# Editing a minibinder against a cyanobacterial DUF5615 protein

## The starting design

The starting design was a 73-residue minibinder that sat against a mostly helical patch of a DUF5615 domain-containing protein from Cyanophyceae.

Target sequence: MAISYYFDAPVHRSIKIGLQLRGVDVLTAQEDDRSSAIDEIILSRSVQLNLPLVTTDHDFLVLAKNCSDNGEYFTGIFFLSAKISIGYAVEELEVYAKIGELEDFANQVIFV

Starting binder: SLEALARSLGSDVVILPPAPPDENAPGYLFRTRRGDPLLLIRRTDDDGSSTARVYRLPRRAFERLRREAEAAQ

Folding the sequences together gives this model.
Amino acid sequence: MAISYYFDAPVHRSIKIGLQLRGVDVLTAQEDDRSSAIDEIILSRSVQLNLPLVTTDHDFLVLAKNCSDNGEYFTGIFFLSAKISIGYAVEELEVYAKIGELEDFANQVIFV
Amino acid sequence: SLEALARSLGSDVVILPPAPPDENAPGYLFRTRRGDPLLLIRRTDDDGSSTARVYRLPRRAFERLRREAEAAQ
């Protein structure tokens, strides 16, 4: 079964739509009633849900480093360039979800 | 052939059994001369057309898939 993603609020909804059309489930912070939550809460929520986080926000790179420095587990972060095309993001995230396993992504930032 | 293409682009090509996103053809794992971990697969859409697609994989996913394919030999 394909991995599902947790989307930070600023991630373009067309990426979610494209992934769902390809059979990859996405939960957004908006759907999870956390559209105004601070980044620490978003990251901890992705861990609680056991979903990798998808974001465009550089603040999560600092949080990831803090987790690593403290030996704290996180489910992984896919960092999307602000200029990434929707089609490219969809195609890459689809492949990662279908061939990957959660432990492939844990405790790291993956730049897309 | 896709295998020949993979071998022209990189080295240590490992063949994966068909799996999502394309269950109709094998995939090919390899590294470029610079060490980039790549997956080459053929994608087929609903109208029967297909293209070769290359994806850069996260390192841990690449190494896991490679180990599993080699162990199956």

The binder's fourth strand and the following loop crossed a hydrophobic surface formed by target V95, Y96, I99, F105 and I110. Binder arginines met acidic residues on either side: R43 and R53 paired with target E94 and E91, while R60 and R64, in the second helix, lay against target D104.

All structures and binding effects here were computed, and only experiments could confirm them. Each trial was compared with the template, meaning the best design up to that point.

## Trial 1: Y55L/P58G

Binder Y55, in the fourth strand, hydrogen-bonded to target E91 and lay against V95, while loop residue P58 rested on target Y96, F105 and I110. The edits brought a large predicted loss. The binder could no longer be placed reliably, perhaps because leucine lacks the hydroxyl and glycine gives up proline's rigidity and packing surface.

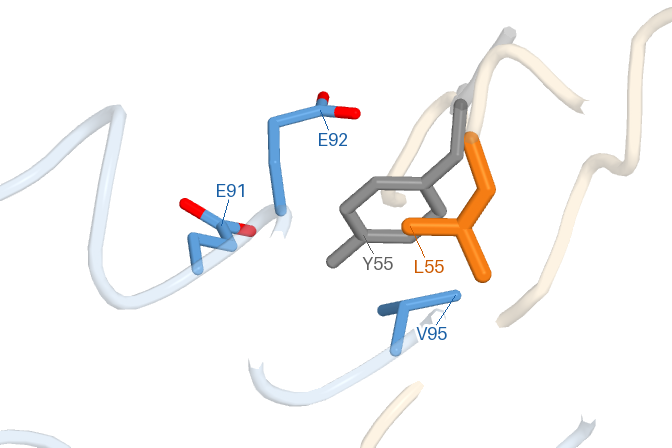
Y55L overlaid on the template's pose, with the old side chain gray, the new one orange, and target E91, E92 and V95 blue. The close-ups each come from a single predicted structure, whose polar contacts are dashed; some don't hold up in repeat predictions, and the text doesn't count them.

## Trial 2: R53P/Y55L

Binder R53 and Y55 both held target E91, through a salt bridge and a hydrogen bond respectively. Replacing them was predicted to diminish binding sharply. No dependable pose emerged. Neither new side chain can bond to a carboxylate, and proline may also have distorted the strand.

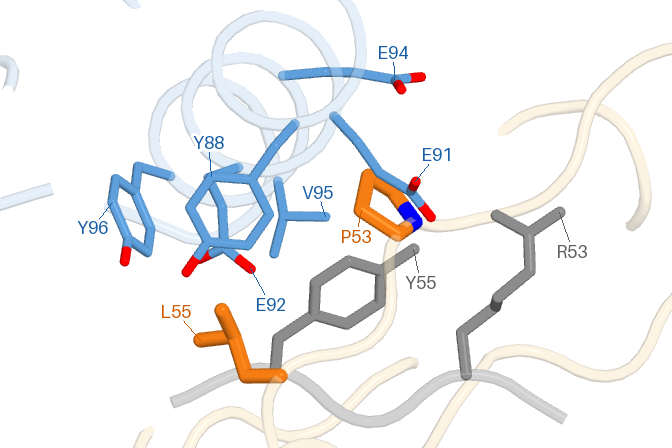
R53P/Y55L overlaid on the template's pose, near target residues including E91, E94 and V95.

## Trial 3: R56F/L57R

Binder R56, ending the fourth strand, made a backbone hydrogen bond to target Y96, and its neighbor L57 touched target I99. A large predicted loss followed, leaving the binding mode uncertain. Placing a charge beside hydrophobic I99 was one plausible cause.

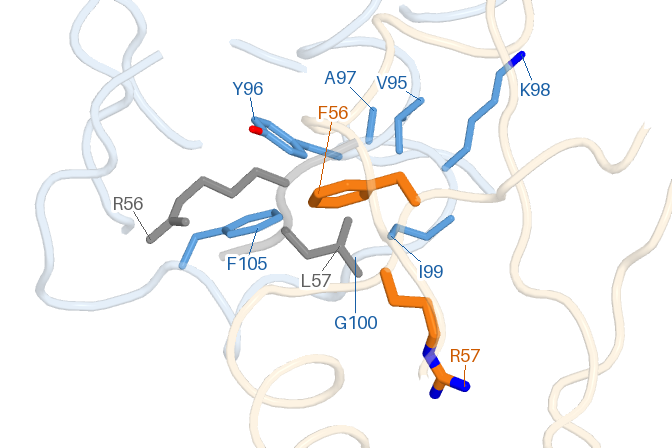
R56F/L57R overlaid on the template's pose, near target residues including Y96, I99 and F105.

## Trial 4: P20V/R43K

Binder loop residue P20 leaned on target K98, and R43, in the third strand, formed a salt bridge with target E94. The result was a steep predicted loss, with no convincing placement. Lysine kept the charge, so arginine's reach, proline's hold on the loop, or both may have mattered.

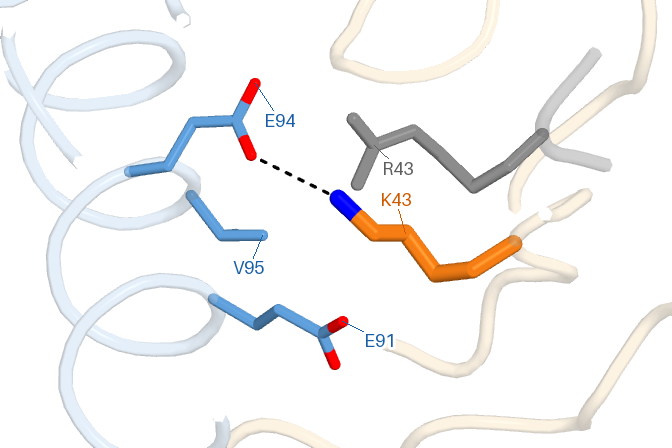
R43K beside target E91, E94 and V95.

## Trial 5: L39S/L57F

Binder L39, in the third strand, grazed target V95 and I99, and binder L57 sat against I99. This pair was predicted to diminish binding greatly, and its pose was unresolved. Serine may have removed hydrophobic support, or phenylalanine may have crowded the interface.

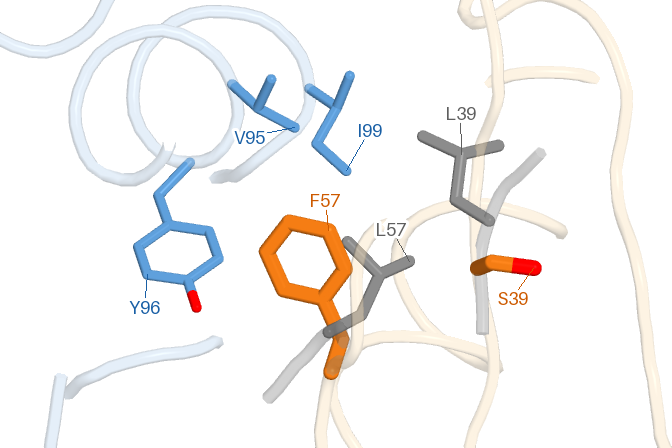
L39S/L57F overlaid on the template's pose, with target V95, Y96 and I99.

## Trial 6: L57M/P58F

Together, binder L57 and P58 covered target I99, Y96, F105 and I110. Changing both gave a large predicted loss and no reliable complex. Both replacements were hydrophobic, which suggested that this loop needed a particular shape as well as a nonpolar surface.

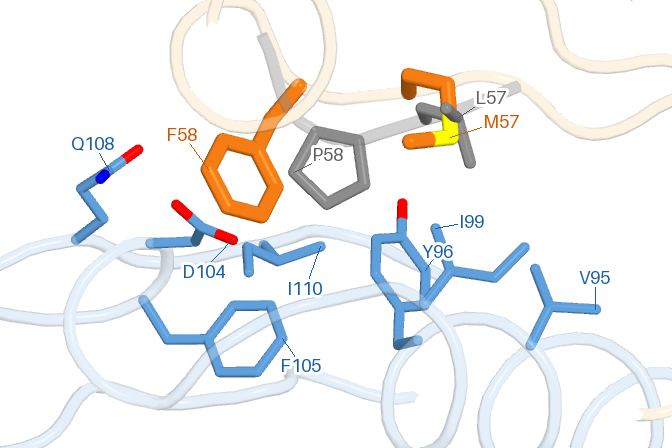
L57M/P58F among target residues including Y96, I99, F105 and I110.

## Trial 7: T32D/E70L

Neither T32, in the binder's second strand, nor E70, in its second helix, had a lasting contact with the target. The edits produced a predicted gain and entered the template. The new residues made no stable contacts either, although binder P21 now touched target K98. The contacts did not clearly explain the gain.

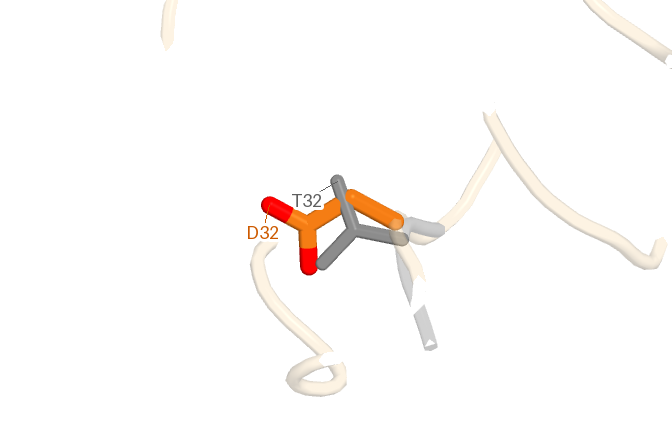
T32D, with no target residue near enough to draw.

## Trial 8: R56V/L65V

Binder R56 bonded through its backbone to target Y96, and L65, in the second helix, met target I99. The predicted loss was large, and the binder had no well-defined position. Valine is shorter than leucine and less suited to helices, which may have hurt at 65, though the edit at 56 could also have contributed.

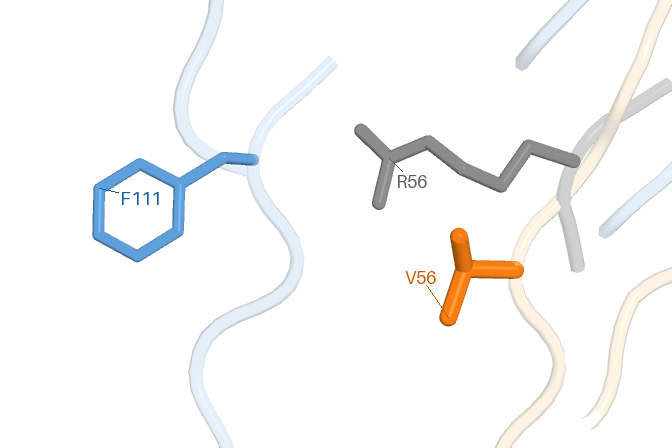
R56V with target F111.

## Trial 9: E23F/A61L

Binder loop residue E23 had no regular target partner, while A61, in the second helix, touched target D104. The pair was predicted to boost binding and was carried forward.

F23 settled against target K98 and I99, and L61 reached target I99, G100, D104 and F105. Binder D22 took over from P20 and P21 at target K98, adding a salt bridge. Binder Y55 gained contact with target E92, while R43 lost a salt bridge it had made to target E91. The larger nonpolar side chains probably covered the surface around I99 more fully, but their shares could not be separated.

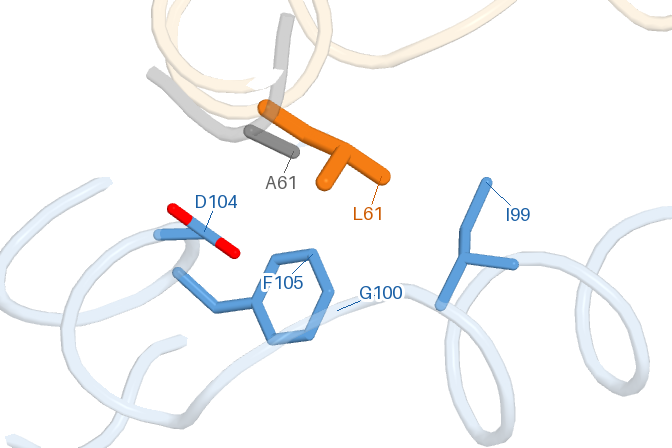
A61L with target I99, G100, D104 and F105.

## Trial 10: F23W/Y55W

In the new template, binder F23 lay on target K98 and I99, and Y55 on target E91, E92 and V95. The tryptophans caused a large predicted loss. W23 kept the same partners, but W55 lost E91, and binder E68 came near the like-charged target E101. A poor fit of the larger ring at 55 was a possible explanation.

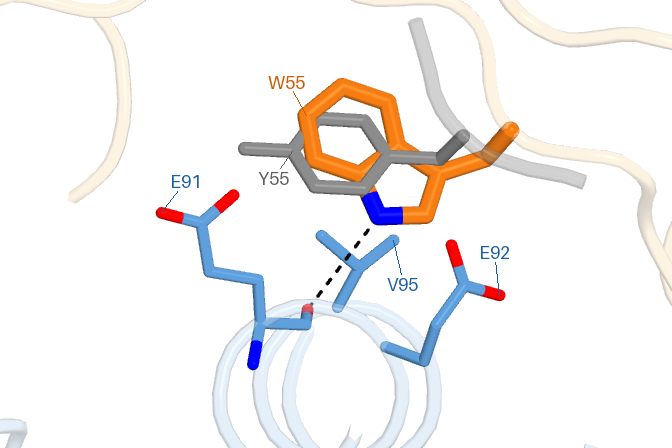
Y55W beside target E91, E92 and V95.

## Trial 11: F23Y/R64K

Binder F23 contacted target K98 and I99, while R64 hydrogen-bonded to the target's I99 backbone and formed salt bridges with E101 and D104. These edits were predicted to diminish binding.

Y23 made no lasting contact and binder D22 let go of K98, as P20 and P21 moved against the target. K64 kept the salt bridges but lost the backbone bond and the packing against E101. Both the altered loop and the missing guanidinium group may have contributed.

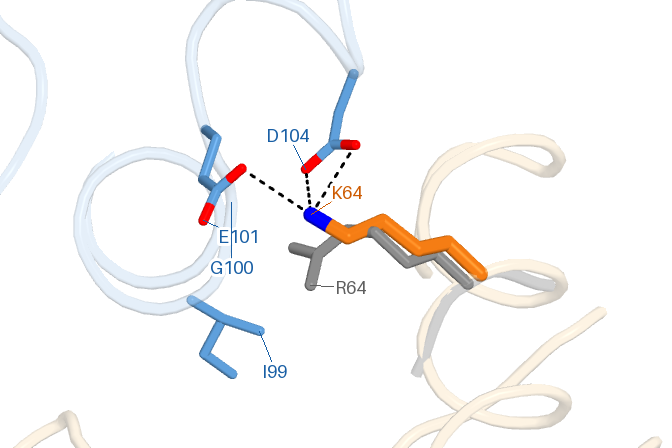
R64K with target I99, G100, E101 and D104.

## Trial 12: I41L/V54S

Binder I41, in the third strand, had no consistent target contact, and V54, in the fourth, only brushed target E92. A predicted gain made this variant the template. L41 now grazed target V95, and S54 still brushed E92. Such faint contacts left the gain unexplained.

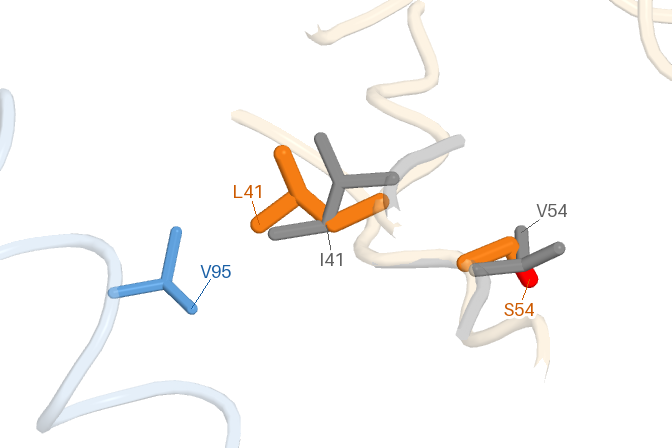
I41L/V54S with target V95.

## Trial 13: V14P/R60A

Binder V14, in the first strand, had no regular partner on the target. R60 hydrogen-bonded to the backbone of target E103 and A106 and lay against D104. The variant showed a large predicted loss. A60 kept only the D104 contact, so the missing hydrogen bonds were a likely cost, though proline could also have disturbed the first strand.

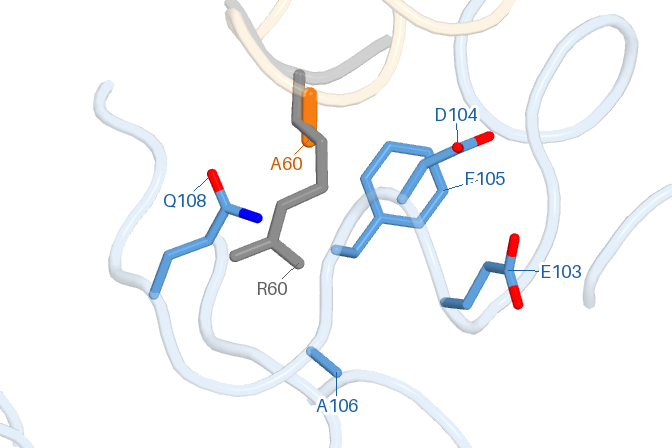
R60A with target E103, D104, F105, A106 and Q108.

## Trial 14: Y55H/R64Y

Binder Y55 hydrogen-bonded to target E91 and touched E92 and V95, while R64 held target I99, E101 and D104. The substitutions were predicted to diminish binding severely. No trustworthy pose remained, possibly because histidine has less reach than tyrosine and Y64 could not form salt bridges.

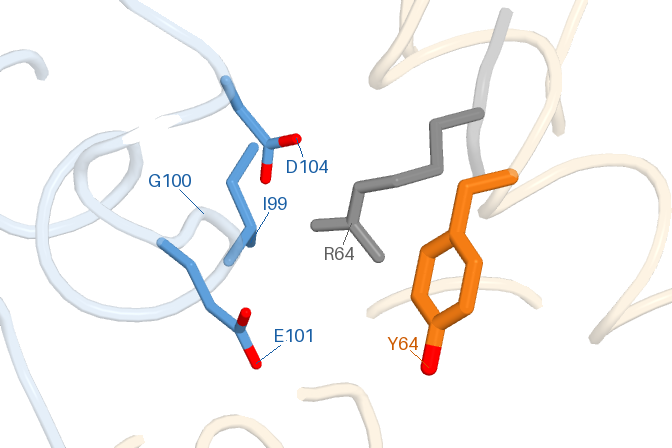
R64Y beside target I99, G100, E101 and D104.

## Trial 15: D22F/F23Q

Binder D22 formed a salt bridge with target K98, and F23 rested on target K98 and I99. The outcome was a predicted loss. F22 reached I99 and binder P21 met K98, but Q23 made no persistent contact. Shifting the ring along the loop apparently did not make up for the lost salt bridge and original packing.

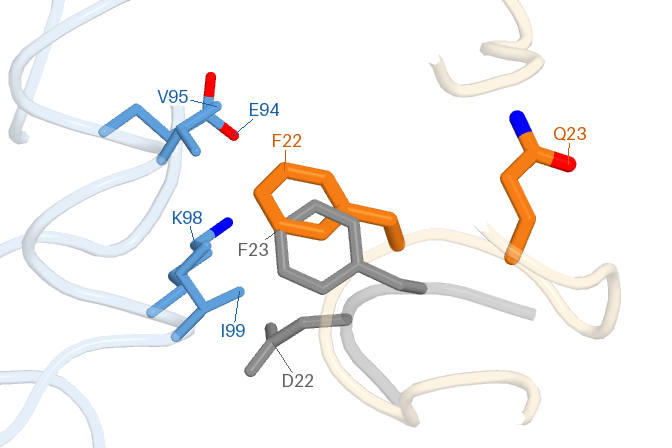
D22F/F23Q with target E94, V95, K98 and I99.

## Trial 16: F23R/P58T

Binder F23 covered target K98 and I99, and P58 covered target Y96, F105 and I110. Editing them led to a heavy predicted loss, with the binder's position undetermined. Arginine may have been repelled by K98, while threonine may have loosened the other loop.

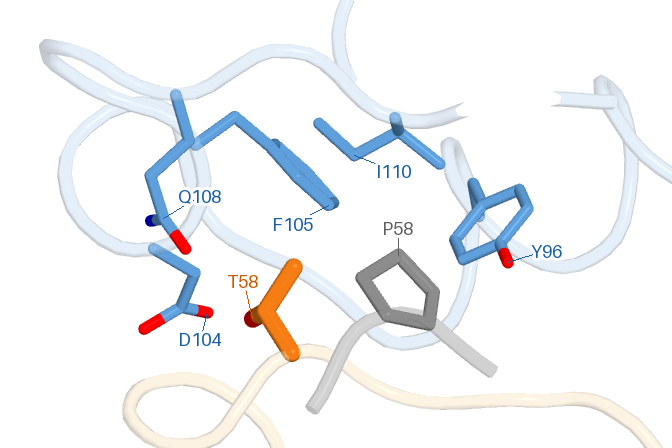
P58T among target Y96, D104, F105, Q108 and I110.

## Trial 17: R56F/R64M

Binder R56 made its backbone bond to target Y96, and R64 engaged target I99, E101 and D104. The pair was predicted to diminish binding markedly, and no reliable arrangement was found. Methionine's inability to replace R64's polar bonds was a plausible reason. The backbone contact at 56 said little about that side chain's role.

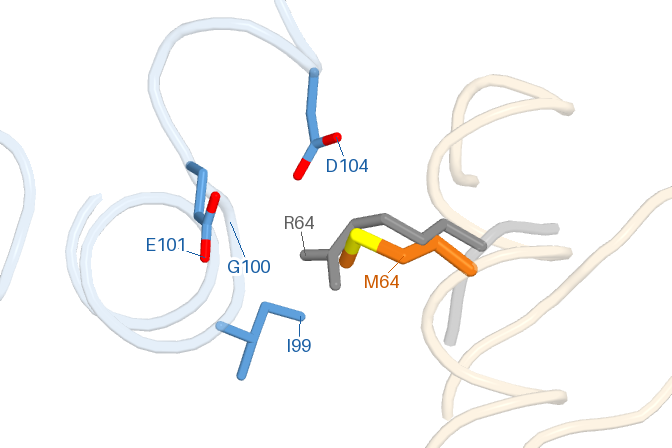
R64M with target I99, G100, E101 and D104.

## Trial 18: R43F/S54V

Binder R43 paired with target E94, and S54 lightly touched target E92. A large predicted loss resulted. F43 found no stable partner, while V54 kept the light contact. Since earlier templates had carried V54, the lost salt bridge seemed the likelier cause, although neither edit was tested alone.

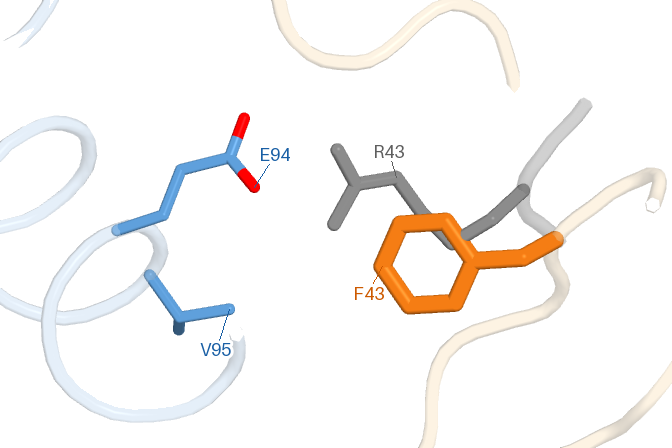
R43F beside target E94 and V95.

## Trial 19: P58T/L61M

Binder P58 sat on target Y96, F105 and I110, and L61 on target I99, G100, D104 and F105. The edits gave a predicted loss.

T58 and binder L57 both lost Y96, which M61 added to leucine's former contacts. Binder R60 touched target Q108, and binder E68 approached the like-charged target E101. Methionine's extra reach may not have compensated for the loop's weaker hold on Y96.

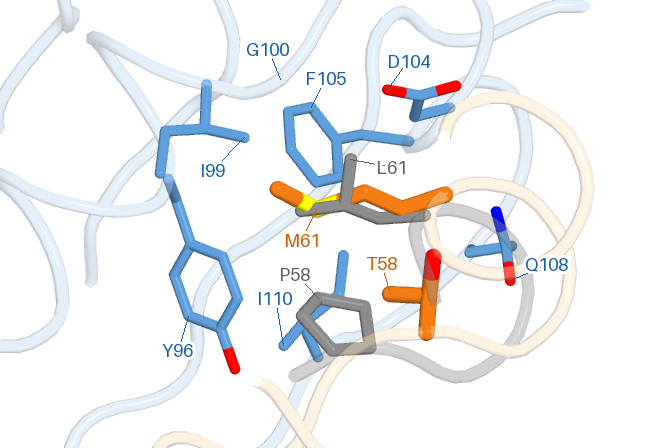
P58T/L61M among target residues including Y96, I99, F105 and I110.

## The final design

The best design came from trial 12 and carried E23F/T32D/I41L/V54S/A61L/E70L. It showed a large predicted gain over the start, with a confidently modelled interface.

Final binder: SLEALARSLGSDVVILPPAPPDFNAPGYLFRDRRGDPLLLLRRTDDDGSSTARSYRLPRRLFERLRREALAAQ

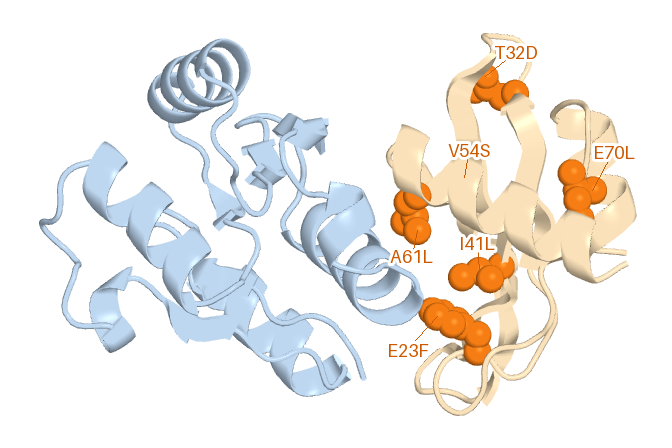
The whole final complex, with the target pale blue, the binder pale orange and side chains that differ from the start as orange spheres.

## What this target wants from a binder

The predictions favored closely fitted nonpolar side chains over the target's hydrophobic center: leucine at binder 57 and proline at 58 against target Y96, with the proline also covering F105 and I110, and phenylalanine at 23 with leucines at 61 and 65 around target I99. Tyrosine at 55 combined packing against target V95 with a hydrogen bond to E91, and the backbone at 56 bonded to target Y96.

Around that center, they favored complementary charges: arginines at binder 43, 53 and 64 for target E94, E91 and the E101 and D104 pair, and aspartate at 22 for target K98. Arginines at 60 and 64 also bonded to the target's backbone.

Because edits came in pairs, single-position preferences remained inferences. The predictions argued against replacing these arginines, even with lysine, swapping Y55 for a smaller or larger residue, reshaping positions 56 to 58, or making position 23 more polar.